The starting design was a 63-residue minibinder that rested its first and third helices against a largely helical surface of the bacterial sulfurtransferase TusE. All structures and binding effects described here were computed rather than measured.

Target sequence: MDTGAGQDGATPQLGRHLRLLAGKEIAFDSEDFFWEFDDWSEAAVRELAKEAGLETMTEDHWKVIHFLRDFYAYNGRAPLNNKLKKGTGLSLLELEGLFPGGLKFGARRLAGLPNPKSCG

Starting design: SRARRRYRRRLKRLLKPAKKEKKKMKKAGKSKEEFLEYLKKNYGEHSAFFIFTFLFDGDDDDQ

In silico complex, binder last:
């Protein structure tokens, strides 16, 4: 339904699309960032990670992802690298190497944080 | 957003009892590492690292 997002005078949200992950239809933007913060689940993330070449999510992967989500939810912004290192106990080299696409487009996307390019 | 604010409120509800337990364990001579393990067991690994970092980030005099 094209108008489910708003009234006739509302600007439609372009680039939004649905993907079936973990048995649920989940909305994403054109770069495959989660459209809704609450549509996130570990099951969906495991499937996304496999698509990116990350066959197995380790304890370190989940530690980083959950810290990102908690920090963003609490503060309204992503943590800077130093805070992420402190919160996870991992070096920057370890953090960047854990995720295909690095921290900005790998870890942030899997964590369901807003697309860094979404500010228009 | 509403989703983020609801998530944030949940985190705040976890922080209050966690701060109380931090004080209790410090009195009992427990280490920061033992407190982190307490957080993992009682609040899940999802929030344990954030709670731990939040409670110790501005409170370095706990040594």
């Amino acid at each position: 339904m094209d108008t489910g997002a708003g009234q006739d005078g509302a600007t439609p949200q372009l680039g939004r699309h649905l993907r079936l992950l973990a048995g649920k239809e989940i909305a994403f933007d054109s770069e495959d960032f989660f459209w809704e913060f609450d549509d996130w689940s570990e099951a969906a993330v495991r499937e996304l990670a496999k698509e990116a070449g990350l066959e197995t999510m380790t304890e370190d992967h989940w530690k980083v992802i959950h810290f990102l989500r908690d920090f963003y939810a609490y503060n309204g912004r992503a943590p800077l690298n130093n805070k992420l290192k402190k919160g996870t106990g991992l070096s920057l080299l370890e953090l960047e190497g854990l995720f295909p696409g690095g921290l900005k487009f790998g870890a942030r996307r899997l964590a369901g944080l807003p697309n860094p390019k979404s500010c228009g | 957003s509403r989703a983020r604010r609801r998530y944030r409120r949940r985190l705040k509800r976890l922080l209050k009892p966690a701060k109380k337990e931090k004080k209790k364990m410090k009195k009992a001579g427990k280490s920061k590492e033992e407190f982190l393990e307490y957080l993992k067991k009682n609040y899940g690994e999802h929030s344990a690292f954030f709670i731990f970092t939040f409670l110790f980030d501005g409170d370095d005099d706990d040594q």

From the binder's first helix, Arg4, Tyr7, Arg8 and Leu11 met the target between Asp70 and Gly76, while Arg6 paired with target Asp38. From the third helix, Phe50 lay against target Phe67, Asp70, Phe71 and Tyr74. Just beyond it, binder Asp57 formed salt bridges with target Lys83 and Lys86. This design was the first baseline.

In the mutant with tyrosine in place of Leu11, histidine in place of Ser47 and tyrosine in place of Phe49, the predicted interaction with the target was weakened. Leu11 had rested on target Asp70 and Tyr74, Ser47 had grazed Asp70, and Phe49 had leaned on Lys63. All three side chains grew, so crowding was possible, but the mutant could not be placed reliably and no single substitution could be blamed.

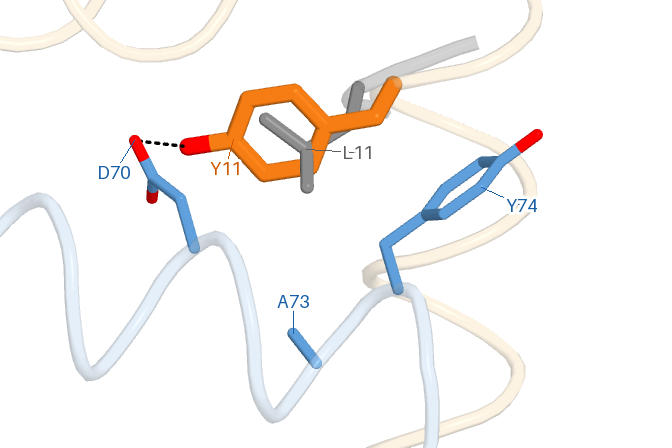
Tyrosine (orange) in place of binder Leu11 (gray), with target Asp70, Ala73 and Tyr74 in blue. Each close-up shows one of several predicted models, with close polar atoms joined by dashes; the discussion ignores those that don't recur across predictions.

In a word, the prediction for alanine in place of Thr53 was worse, and by a large margin. This third-helix threonine had fitted against target Phe67 and Gly87. Trimming it to a methyl group left no dependable binding mode, suggesting that this baseline needed the extra packing.

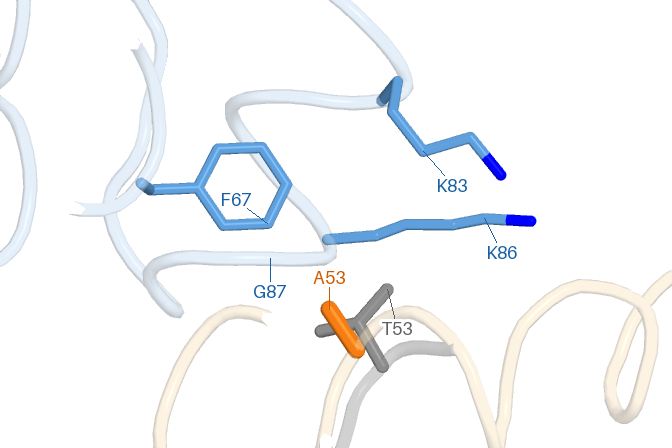
Alanine in place of binder Thr53, with target Phe67 and Gly87.

Valine in place of Leu11, with tryptophan in place of Thr53, was expected to lower affinity sharply. No convincing complex emerged. Valine may have fallen short of target Tyr74, or the bulky indole may not have fitted between target Phe67 and Gly87.

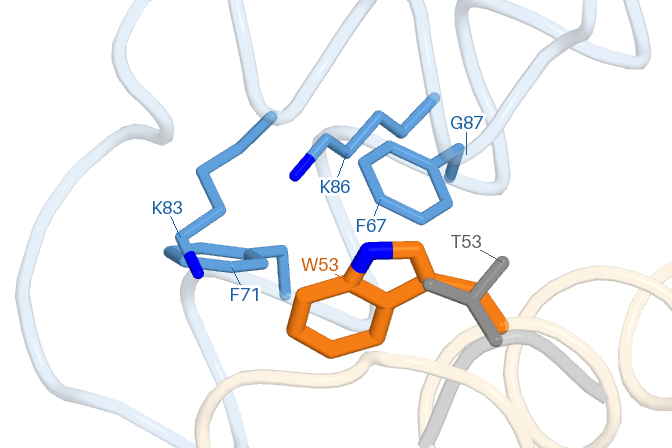
Tryptophan in place of binder Thr53, with target Phe67, Phe71 and Gly87.

With asparagine in place of Arg4, lysine in place of Arg6 and glycine in place of Arg8, the modelled interaction was greatly weakened. Arg4 and Arg8 had hydrogen-bonded to the target backbone at Ala73 and Tyr74, respectively. The mutant's position was uncertain, but asparagine lacks arginine's reach and glycine tends to loosen a helix. Lysine at least retained a charge suited to target Asp38.

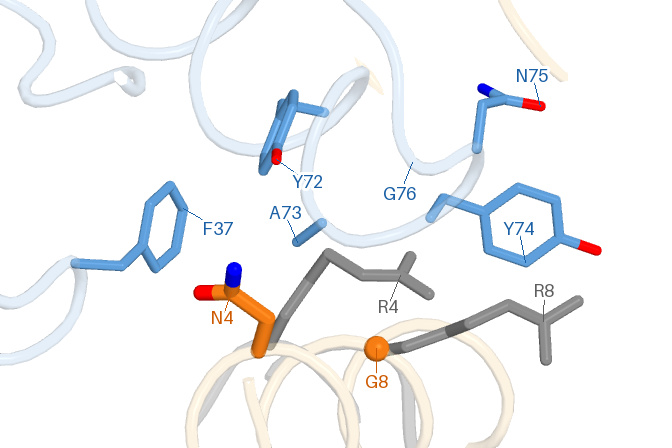
Asparagine and glycine in place of binder Arg4 and Arg8, with target Tyr72 through Gly76.

For leucine in place of Arg4, methionine in place of Arg8 and glutamine in place of His46, the computed verdict was far worse. Leucine and methionine suit helices, yet their side chains cannot donate the arginines' hydrogen bonds. The loop residue His46 had also rested on target His66, so either loss might explain why the binder found no clear seat.

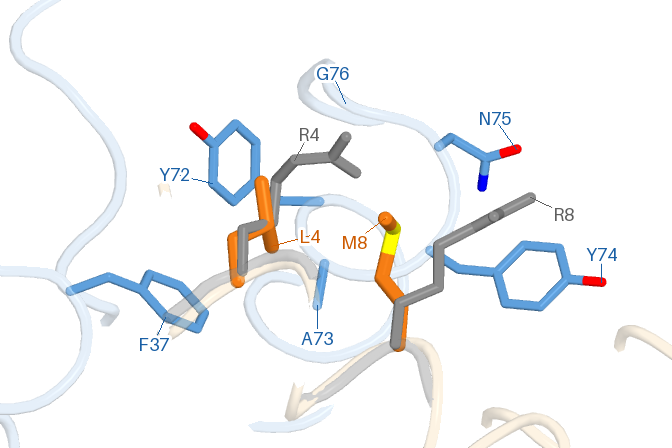
Leucine and methionine in place of binder Arg4 and Arg8, overlaid on the earlier pose, with target Ala73 and Tyr74.

Serine in place of Arg6, glutamine in place of Tyr7 and tryptophan in place of Phe49 were expected to reduce affinity severely. Serine removed the charge facing target Asp38, and tryptophan added bulk beside target Lys63. Tyr7 had touched target Phe37 and Ala73 while hydrogen-bonding to Asp70, a dual role that glutamine probably could not fill. No trustworthy structure was available to separate these effects.

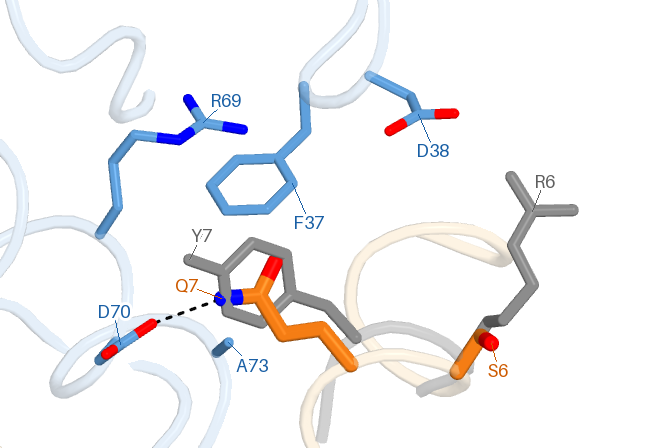
Glutamine and serine in place of binder Tyr7 and Arg6, with target Phe37, Asp38 and Asp70.

In the mutant with isoleucine in place of Lys40, phenylalanine in place of His46 and tyrosine in place of Phe50, predicted binding was much weaker. Lys40 had made no lasting contact, whereas His46 had met target His66 and Phe50 had nestled among the target's aromatic rings. Burying a hydroxyl among those rings could be costly, although the mutant's placement was too doubtful to tell.

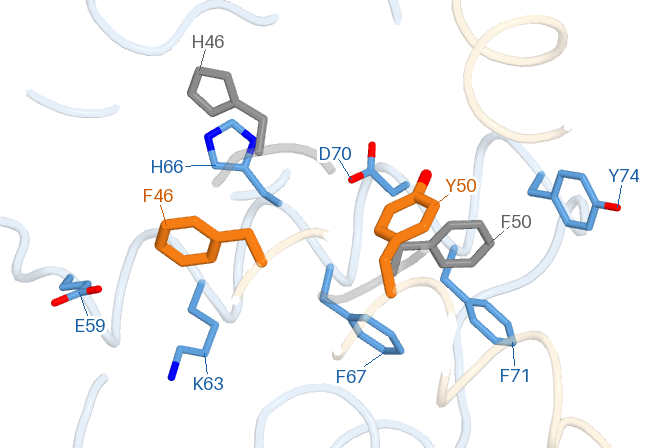
Tyrosine and phenylalanine in place of binder Phe50 and His46, with target His66, Phe67, Phe71 and Tyr74.

Put briefly, tyrosine in place of Phe35, proline in place of Ser47 and asparagine in place of Leu55 were predicted to be far worse. Of the original residues, only Ser47 had even brushed the target, at Asp70, so contacts did little to explain the loss of a defined complex. The binder's own fold may have suffered.

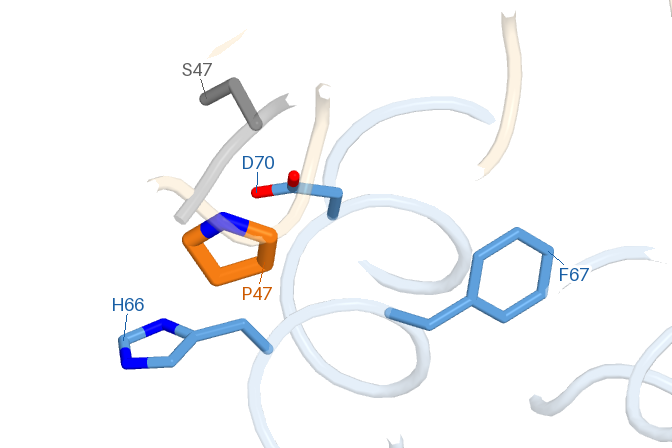
Proline in place of binder Ser47, overlaid on the earlier pose, with target His66, Phe67 and Asp70.

Threonine in place of Phe56 was expected to leave affinity essentially intact. The phenylalanine, at the end of the third helix, had no consistent partner on the target. Threonine just reached target Lys86, and binder Thr53 now leaned on that lysine too, but without evident benefit. The starting design remained the baseline.

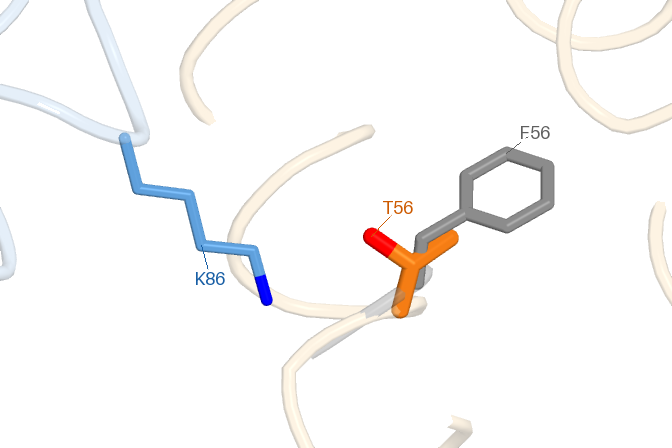
Threonine in place of binder Phe56, with target Lys86.

With glutamate in place of Phe54 and threonine again in place of Phe56, the predicted interaction was strengthened. Glu54 kept the contact with target Tyr74 and added a hydrogen bond to Asn75, while Thr56 now hydrogen-bonded to target Lys86, partly through backbone. Binder Thr53 gained packing against target Lys83 and Lys86, although Arg4 drew away from target Gly76. Since threonine alone had been neutral, glutamate apparently made the difference, by itself or in combination, perhaps because this edge of the site suited a polar group. Both substitutions entered the baseline.

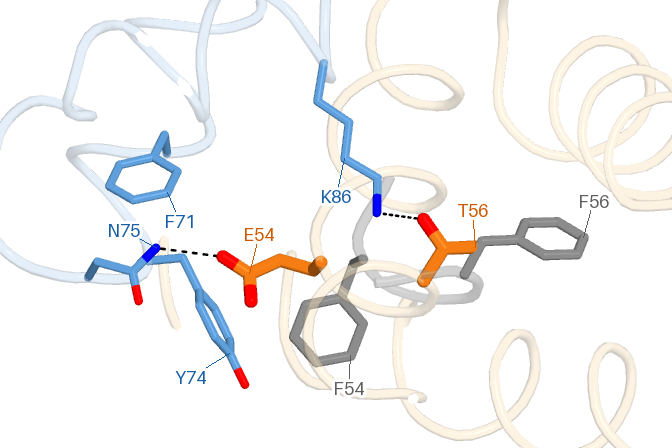
Glutamate and threonine in place of binder Phe54 and Phe56, with target Tyr74, Asn75 and Lys86.

Summed up in a word, the prediction for proline in place of Phe49 was better. Proline lay against target Lys63, as the phenylalanine had. Meanwhile Thr53 left target Gly87 and Glu54 lost its bond to target Asn75, so the contacts did not account for the gain. Proline is often tolerated near the start of a helix and may have stiffened the third helix there. It was carried forward.

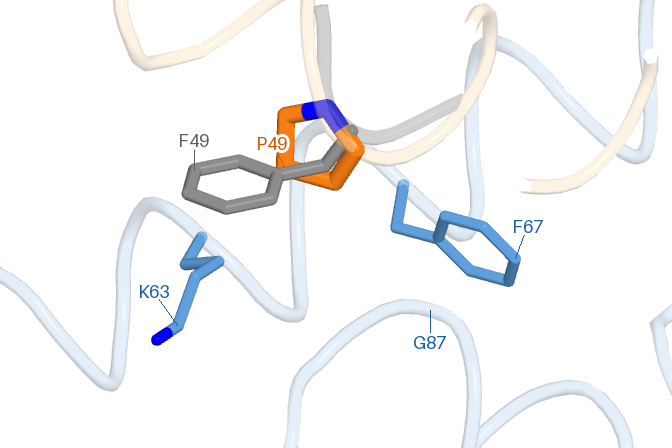
Proline in place of binder Phe49, with target Lys63, Phe67 and Gly87.

Arginine in place of Lys22, histidine in place of Ser47 and alanine in place of Thr53 were expected to raise affinity. Position 22 still had no regular target contact, but His47 hydrogen-bonded to target Asp70, which the shorter serine had only skimmed. Ala53 stayed against target Phe67 and Lys83 while giving up Lys86. Elsewhere, binder His46 left target Trp62, and binder Lys32 came near the like-charged target Lys86.

The new hydrogen bond was a plausible source of the gain, though no mutant isolated it. Both His47 and Ala53 had appeared in poorer mutants of the starting design, suggesting that their value depended on their neighbours. All three substitutions joined the baseline.

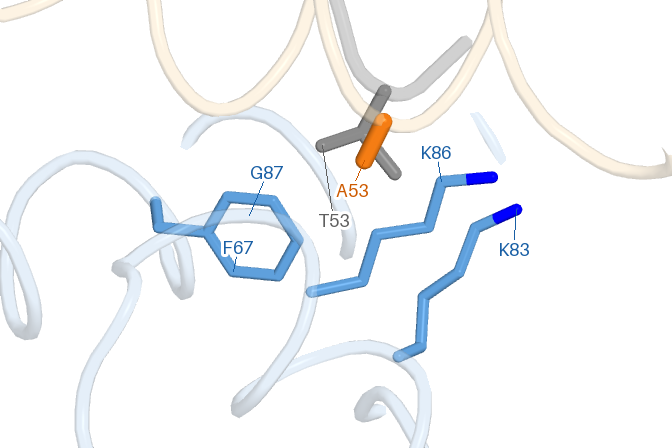
Alanine in place of binder Thr53, with target Phe67, Lys83 and Lys86.

In the mutant with methionine in place of Leu11 and threonine in place of Asp57, the modelled interaction was weakened. Met11 still touched target Asp70 but lost Tyr74, and Thr57 offered target Lys83 a hydrogen bond instead of a salt bridge. Either the poorer hydrophobic fit or the missing charge could have been responsible.

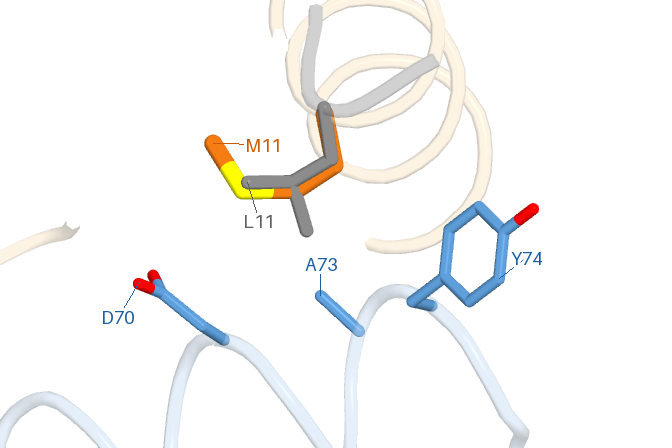
Methionine in place of binder Leu11, with target Asp70, Ala73 and Tyr74.

The short verdict on phenylalanine in place of His47, with tyrosine in place of Thr56, was far worse predicted binding. Phenylalanine could not reproduce histidine's hydrogen bond to target Asp70, and tyrosine may have been too large to preserve threonine's bonding to target Lys86. The binder no longer settled into a credible position.

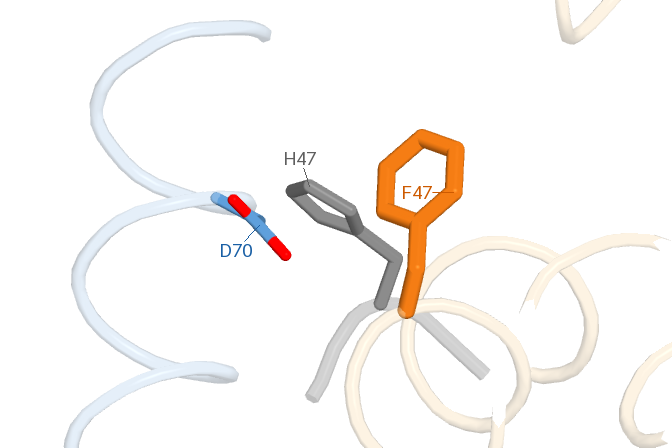
Phenylalanine in place of binder His47, with target Asp70.

Leucine in place of Tyr43 was expected to lower affinity. Neither residue engaged the target steadily from the second helix, yet the interface shifted. Binder Pro49 and Glu54 lost their packing against target Gly87 and Tyr74, respectively, while His47 gained packing against target Asp70 and Asp57 a salt bridge to target Lys86. The tyrosine may have helped position the third helix, and it stayed.

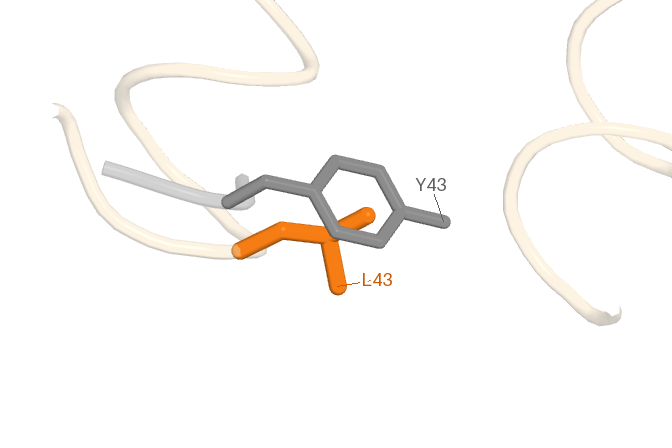
Leucine in place of binder Tyr43.

With glutamate in place of Asp57, the predicted interaction was preserved. The salt bridge to target Lys83 survived the extra methylene, suggesting that charge mattered more than length in this loop. The baseline kept its aspartate.

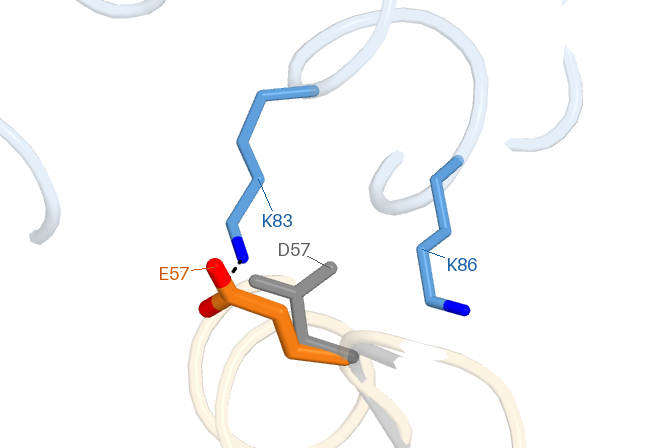
Glutamate in place of binder Asp57, with target Lys83 and Lys86.

In a word, asparagine in place of Arg6, with tyrosine in place of Phe52, was predicted to be neutral. The salt bridge to target Asp38 disappeared, but Tyr52 pressed against target Lys86, which phenylalanine had scarcely reached. That lysine also paired with binder Asp60 and was no longer close to binder Lys32. Gains and losses may have cancelled, and neither substitution was kept.

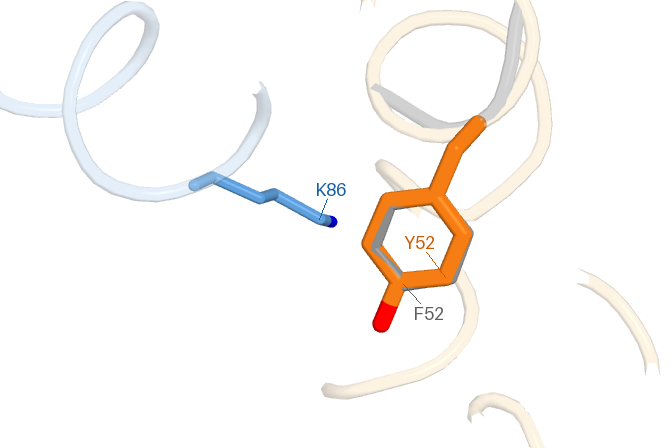
Tyrosine in place of binder Phe52, with target Lys86.

The best design overall carried Arg22, His47, Pro49, Ala53, Glu54 and Thr56. It was predicted to bind far better than the starting design, with a confidently modelled interface.

Final design: SRARRRYRRRLKRLLKPAKKERKKMKKAGKSKEEFLEYLKKNYGEHHAPFIFAELTDGDDDDQ

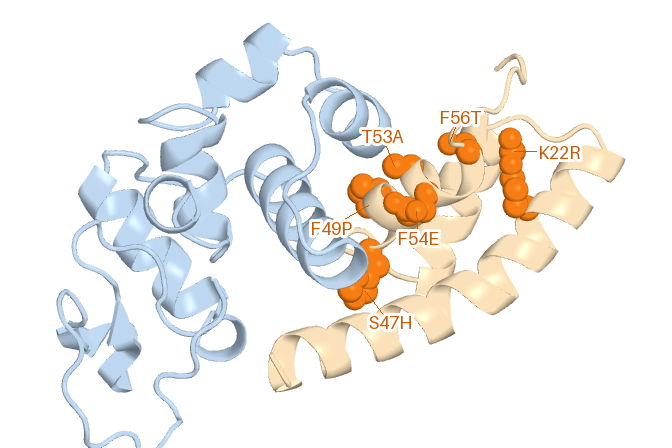
The final complex, with TusE in pale blue, the binder in pale orange and the substituted side chains as orange spheres.

Taken together, the predictions favored a binder that covered the target from Phe67 to Tyr74 with Tyr7, Leu11 and Phe50, and reached its backbone with Arg4 and Arg8, although these positions were only ever changed alongside others. Around that core, they favored polar partners: histidine at 47 for target Asp70, glutamate at 54 beside target Tyr74, threonine at 56 for target Lys86, and either acidic residue at 57 for target Lys83. Compact proline suited position 49, while alanine at 53 was accepted only once nearby residues had changed. The changes to avoid, judging mostly from combined substitutions, were stripping the first helix of its hydrogen-bond donors, putting large aromatic side chains at 53, replacing His47 and Thr56 with bulkier rings, and disturbing residues such as Tyr43 that may support the interface from behind.